The site on this target, an antitoxin Xre/MbcA/ParS-like toxin-binding domain-containing protein from Paenibacillus, posed a problem of mixed chemistry. Its helices and loops set aromatic rings, methionines and prolines among charged side chains, so a binder had to cover greasy surface without stranding polar groups away from water.

Target sequence: MRDIYLKEFKPENWANMVQIYQERYAQVDPAIRAKVVESKIPKEIQIVLLPDMGEYLLTWMDRKVPALGNETPLDYLKSEEGTKALKAAILRMPR

Starting nanobody (VHH): EVQLVESGGRLVRTGGSLRLSCAASGRTDSIEALGWFRQAPGKEREVVAAINIVYDWPWHADFVKGRFTISRDNAKNTVYLQMNSLKPEDTAVYYCAASTSNGLKGDYDYWGQGTQVTVSS

Computed backbone of the complex, before any changes:
């Protein structure tokens, strides 16, 4: 799964998604945002996922996800290539 | 080709707890979402909670947030609904449903027969 996502990753598509989510991220309950802001989750991923997942984002990061080949998002974040692969997988999530 | 069987519905007191189960069988590899719906007498069926299986992403309706939790067994095609702080207005037939598309809140293709939940004062 990682290699497929890594080949798919286009930085411009990710940057667009982050920009689309900025306003929604600013509207997230400040108490919820505060719980996530000091996590090890990259800021751009917080911006894209927190508006839809809320606090569950913290739990999701450590769960085995079928779309990630039953690896965790935290496993992906262990490398720069894994991080790009995770971003590509997030871009595929249904909206 | 997908069969869904709900279980666990019963009579409980206000403030009580109940866990519903839904077992999926048949061509379950095509299922992308599982959900719980409910229908009270004289009311339209409404979505209670759903989970996208591919992304492991749960969703809960506002009227049940903090009280109900959807979950699933990683090793089985079984989804659960943990129901806490039950109220008389939660009385309904609860249905399990499956979508072969990304239907968190709509477009559910397969339905179980339902399980009755009754909450007494």

All structures and effects on binding were computed, not measured. Numbering runs sequentially along each chain, without an antibody scheme. At the outset, binder residues 54 to 58 in the CDR2 loop made most of the contacts, with help from Asn102 in CDR3. Each mutant was built on the best design up to that point, the parent sequence, and compared with it.

The first mutant, G103S, changed a CDR3 glycine that had no lasting contact with the target. The model said the interface was about as strong as before, so the parent sequence stood. The serine only grazed target Pro94, probably too lightly to matter.

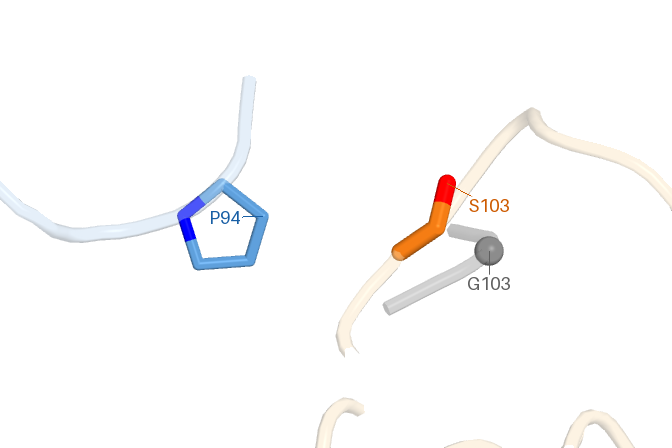
G103S beside target Pro94, with the old binder laid onto the new pose, the old residue gray, the new one orange and the target blue. Each close-up shows one of several predicted models, with close polar atoms joined by dashes; some don't hold up in repeat predictions, and the text doesn't count them.

V54I lengthened a CDR2 valine that rested against target Ala67 and shared a main-chain hydrogen bond with it. Predicted affinity was seemingly the same as the parent's, and valine stayed. Isoleucine kept both interactions, while binder Trp57 picked up target Leu49. A bond between backbones presumably had little to gain from an extra side-chain carbon.

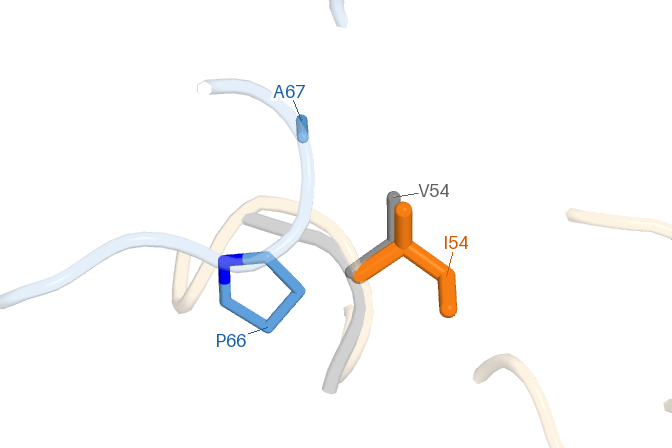
V54I with target Pro66 and Ala67.

Y55W replaced the neighboring tyrosine, whose backbone hydrogen-bonded to target Trp60 and which lay against target Ala67, Met93 and Pro94. The computed effect on affinity was strongly beneficial, and this mutant became the parent sequence. Tryptophan preserved those contacts and also reached target Ala89 and Arg92, suggesting that its broad ring filled this largely nonpolar patch more fully than tyrosine had in that setting.

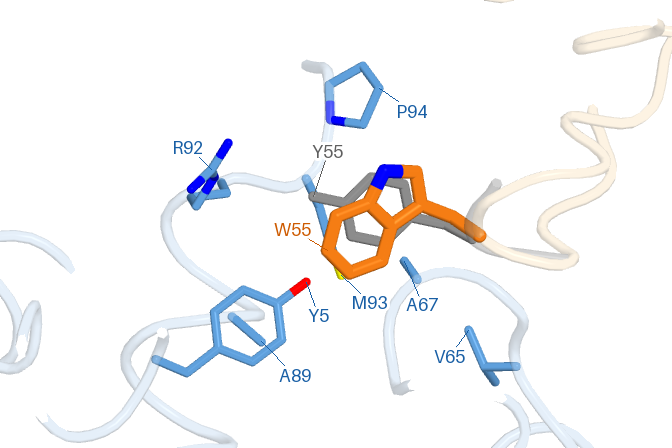
Y55W among target Ala67, Ala89, Arg92, Met93 and Pro94.

D56N neutralized a CDR2 aspartate that leaned on target Arg63, formed a salt bridge with it, and hydrogen-bonded to target Tyr56 through both backbone and side chain. With this change, modelled binding went down. Only the backbone bond survived. Because asparagine is nearly the same shape as aspartate, the missing charge was the likely cause.

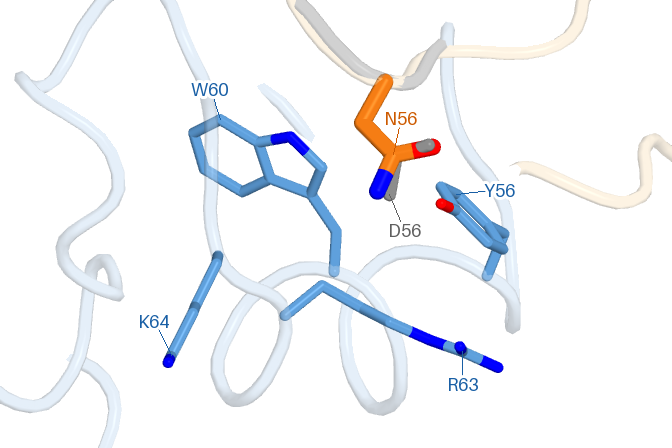
D56N with target Tyr56, Trp60 and Arg63.

D56W put a bulky ring in place of the same salt-bridging aspartate. Predicted affinity after the change was reduced. Tryptophan kept the backbone bond and lay against target Arg63 and Pro66, but that surface apparently did not repay the loss of the charge pair.

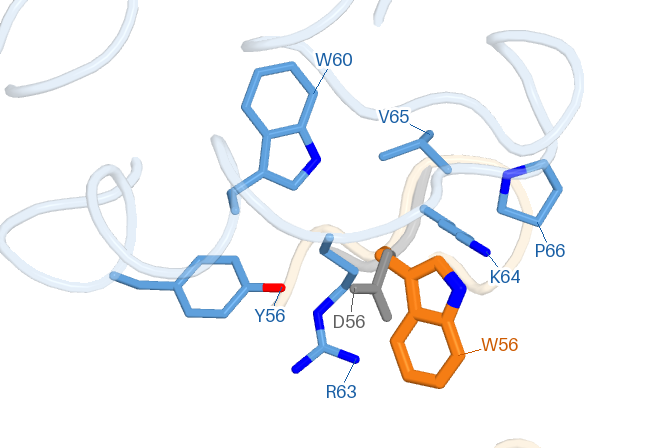
D56W with target Tyr56, Arg63 and Pro66.

W55V put a small, branched side chain where the binder's tryptophan stretched between target Ala67 and Pro94. The prediction was a severe impairment. The model could not place the binder with confidence, so no new contacts could be read; valine was plausibly too short to span the patch.

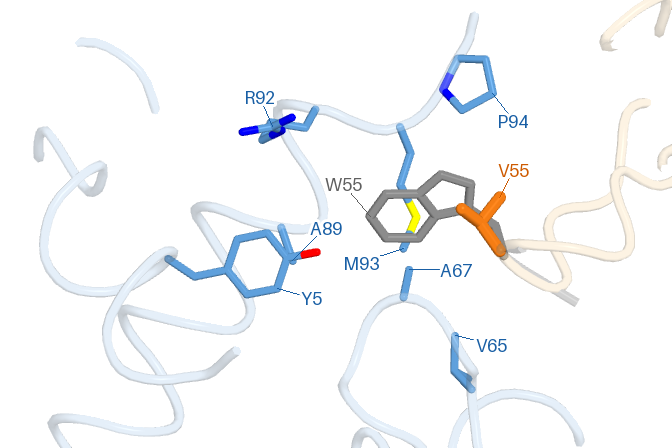
W55V with target Ala67, Ala89, Met93 and Pro94.

D56F exchanged the binder's partner for target Arg63 and Tyr56 for a phenyl ring. According to the model, this weakened the interface. Phenylalanine still touched the arginine and kept the backbone bond, but offered neither charge nor a side-chain hydrogen bond, which again pointed to the carboxylate.

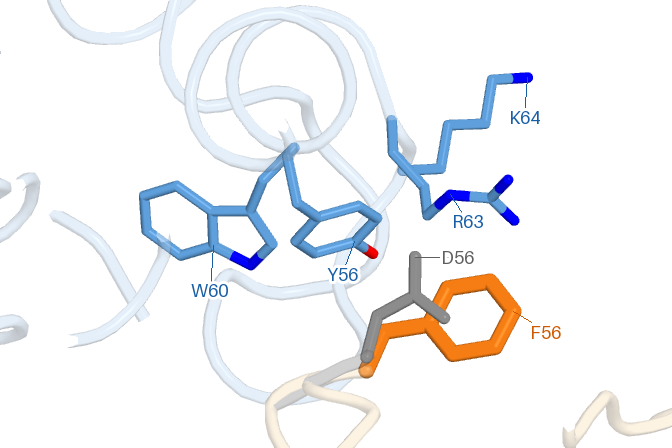
D56F with target Tyr56, Trp60 and Arg63.

G103T returned to the CDR3 glycine, still without a stable contact. Affinity was predicted to be higher than the parent's, and the change was carried forward alongside Y55W. Threonine itself merely brushed target Pro94, but binder Asn52 and Trp57 now settled against that proline, and binder Asn102 hydrogen-bonded to the backbone of target Arg92. A branched residue may have restrained the loop in a way serine did not, although serine had been tried in a different parent.

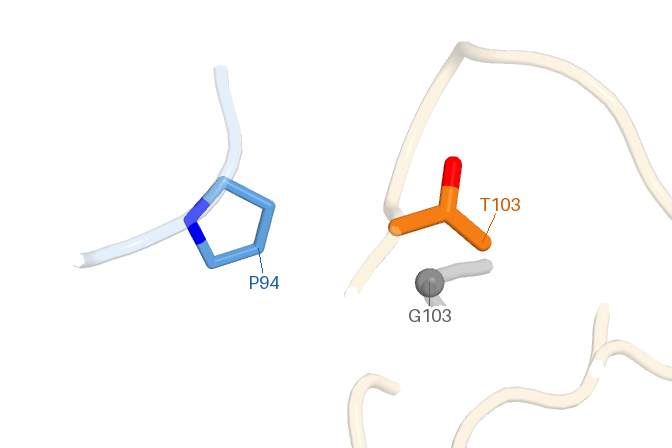
G103T beside target Pro94.

D56W+L104Y changed both the aspartate paired with target Arg63 and a CDR3 leucine resting on target Pro94. The expected effect on affinity was strongly detrimental. The tryptophan met target Arg63 and Pro66 with no salt bridge, and the tyrosine stayed on the proline. Binder Asn52 lost that proline, and binder Asn102 lost its hydrogen bond. D56W had been unfavorable alone, so it probably contributed, but the share due to L104Y was not isolated.

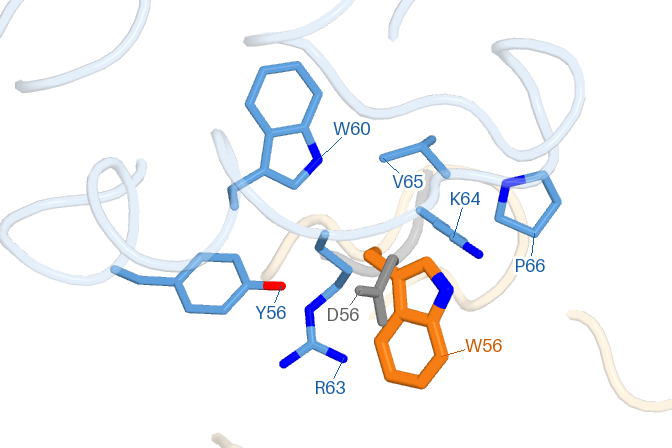
The D56W change of the pair, with target Tyr56, Arg63 and Pro66.

N102F replaced the CDR3 asparagine that bonded to the backbone of target Arg92 and touched target Pro94. When it was made, predicted binding fell. Phenylalanine found no lasting contact, and binder Asn52 and Trp57 both came off the proline. A small polar residue seemed to suit this edge of the site better than a ring.

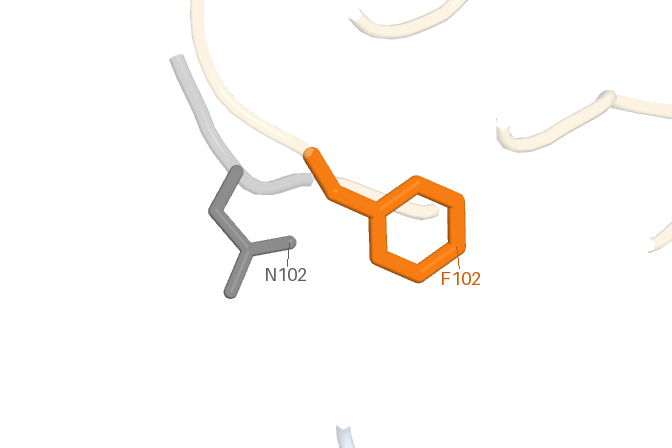
N102F, with the old binder laid onto the new pose and no target residue near enough to draw.

W55Q offered a flexible amide to the patch around target Ala67, Met93 and Pro94 that tryptophan had covered. Computed affinity was sharply reduced. No reliable pose emerged, though a polar amide would be expected to substitute poorly for a broad ring on such a surface.

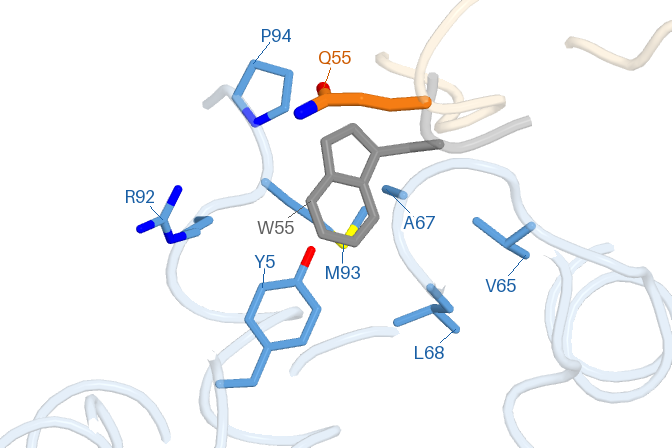
W55Q with target Ala67, Arg92, Met93 and Pro94.

W55F+N102D put a smaller ring on that patch and turned the asparagine bonded to target Arg92 into an acid. The model judged the pair a probable impairment. Phenylalanine kept the tryptophan's contacts except target Ala89, and aspartate stayed on target Pro94 without the hydrogen bond. Binder Lys65 gained a bond to the backbone of target Pro51. Either the shorter reach or the new charge could have been responsible.

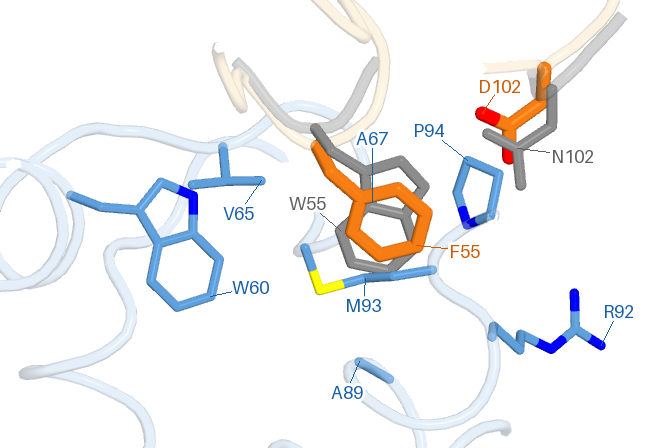
W55F+N102D with target Trp60, Ala89, Arg92 and Pro94.

V54T+L104F altered the valine on target Ala67 and the leucine on target Pro94. The model said the interface was weaker. Threonine reproduced the valine's contacts, whereas phenylalanine only skimmed the proline and binder Asn52 lost it. That hinted at a poor fit in CDR3, but a cost from threonine's hydroxyl could not be excluded.

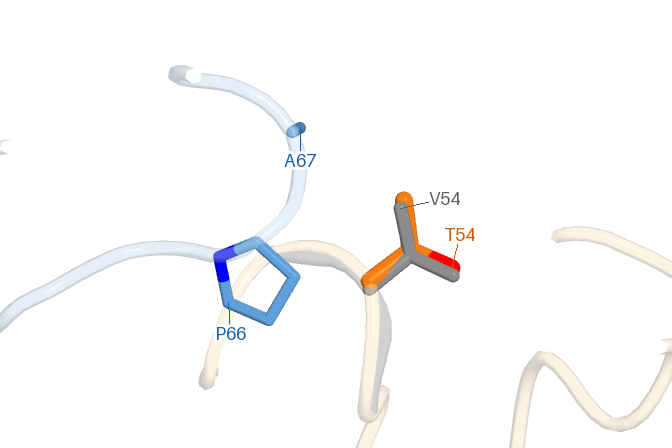
The V54T change of the pair, with target Pro66 and Ala67.

N52W enlarged a CDR2 asparagine that sat against target Pro94. Its modelled affinity appeared lower than the parent's. Tryptophan still met the proline, but binder Val54 no longer nestled against target Ala67, as though the added bulk had nudged the loop.

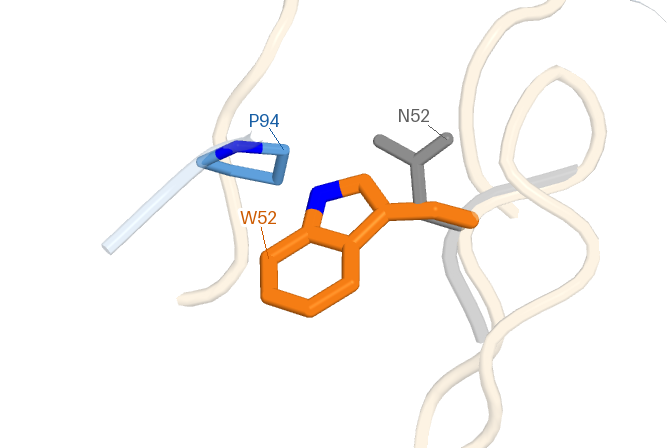
N52W beside target Pro94.

W55V was made again, now with binder Thr103 present, removing the ring that spanned target Ala67 to Pro94. The predicted effect was strongly detrimental. Once more there was no trustworthy pose, so the altered CDR3 apparently could not compensate for the missing ring.

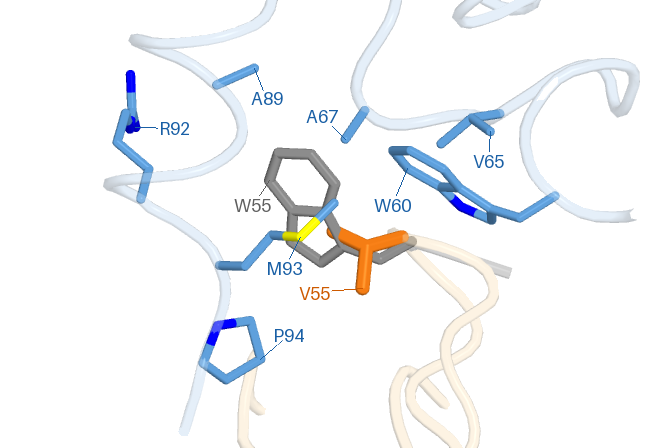
W55V with target Trp60, Ala67, Met93 and Pro94.

L104W changed only the CDR3 leucine lying on target Pro94. With tryptophan there, computed binding dropped. The ring hardly reached the proline, binder Asn52 left it, and binder Asn102 lost its bond to target Arg92. All the mutants with an aromatic at binder position 104 had lost that Asn52 contact, suggesting that rings disturbed the fit around the proline.

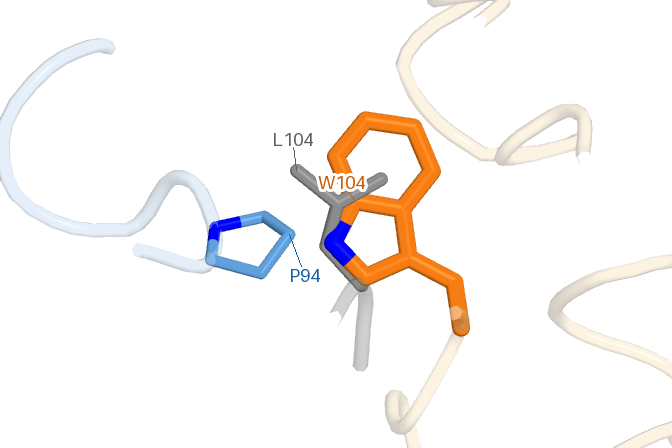
L104W beside target Pro94.

N52V+W55M put aliphatic side chains in place of the asparagine on target Pro94 and the tryptophan covering the adjoining patch. Predicted affinity afterward was greatly reduced. The pose shifted: methionine kept the backbone bond but lay against only target Ala67 and Met93, and valine scarcely met the proline. The backbone bond of binder Asp56 moved from target Tyr56 to Trp60, binder Trp57 traded target Pro94 for Leu49, and binder Asn102 lost its hydrogen bond. Together the changes seemed to loosen the hold around the proline.

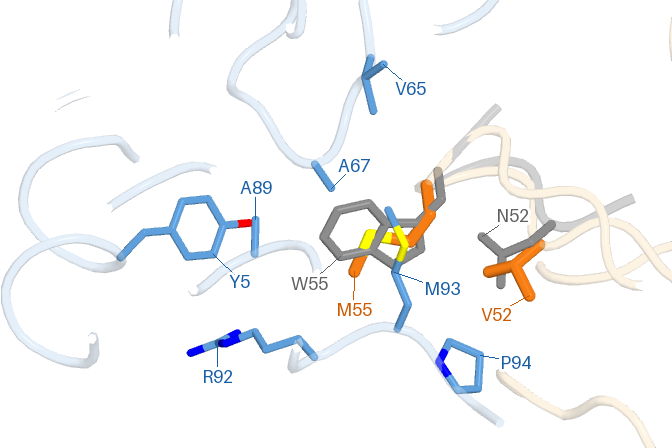
N52V+W55M with target Ala67, Ala89, Met93 and Pro94.

W55Y+S101R put tyrosine back on the patch between target Ala67 and Pro94 and replaced a CDR3 serine that had no consistent contact. The model judged this a probable improvement, and it became the parent sequence. Unlike the starting tyrosine, this one matched all the tryptophan's contacts and also hydrogen-bonded to the backbone of target Ala89. The new arginine made no lasting contact. Binder Leu104 reached target Arg95, while binder Trp57 left the proline and binder Asn102 lost its hydrogen bond. The altered CDR3 may have helped tyrosine seat more fully, but neither change could be credited alone.

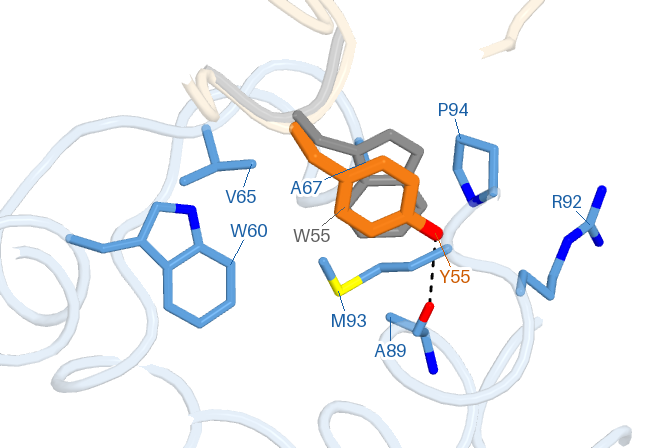
The W55Y change of the pair, with target Trp60, Ala67, Ala89, Arg92 and Pro94.

Y55M replaced that tyrosine, with its ring on the patch and its bond to target Ala89, by a flexible thioether. The model said this weakened the interface. Methionine kept the backbone bond to target Trp60 but covered only target Ala67 and Met93. Binder Asp56 gained a hydrogen bond to target Tyr56 while easing off Arg63, and binder Trp57 met target Leu49. Greasiness alone apparently could not replace the ring and its hydroxyl.

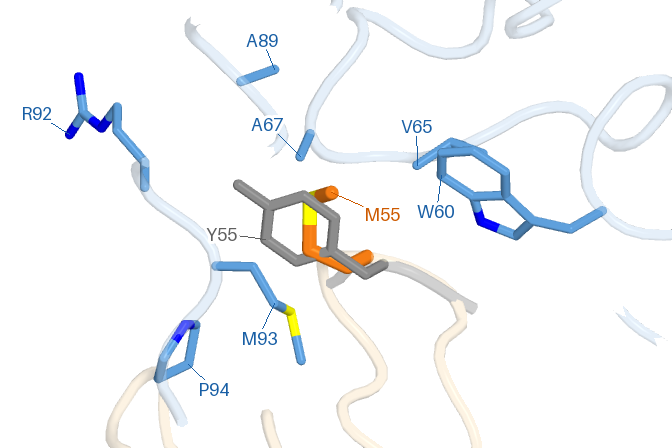
Y55M with target Trp60, Ala67, Ala89 and Met93.

The best design overall was therefore the W55Y+S101R mutant, which retained G103T. With tyrosine restored, it differed from the start only by S101R+G103T, yet it was predicted to bind far better, with a confidently modelled interface.

Final sequence: EVQLVESGGRLVRTGGSLRLSCAASGRTDSIEALGWFRQAPGKEREVVAAINIVYDWPWHADFVKGRFTISRDNAKNTVYLQMNSLKPEDTAVYYCAASTRNTLKGDYDYWGQGTQVTVSS

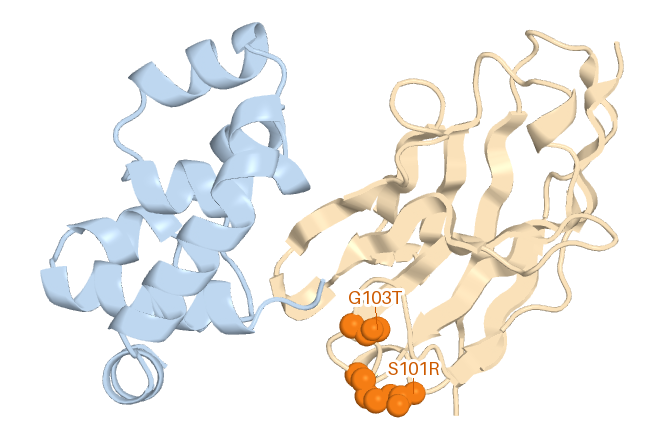
The whole final complex, with the target pale blue, the binder pale orange and the side chains that differ from the start as orange spheres.

The predictions favored an interface carried by CDR2. Binder position 55 needed a large aromatic across target Ala67, Ala89, Arg92, Met93 and Pro94: tryptophan did better with the starting CDR3, while tyrosine served in the best design. Binder position 56 needed aspartate opposite target Arg63. Around them, binder Val54 held target Ala67 and tolerated isoleucine, and the unvaried binder Trp57 and Pro58 covered target Asp52, Met53, Met93 and Tyr56.

Around target Pro94, the predictions favored modest side chains, namely binder Asn52, Asn102, Thr103 and Leu104, with Arg101 supported only in combination with Tyr55. They argued against nonaromatic residues at binder position 55, loss of the negative charge at 56, and bulky rings at 52, 102 or 104.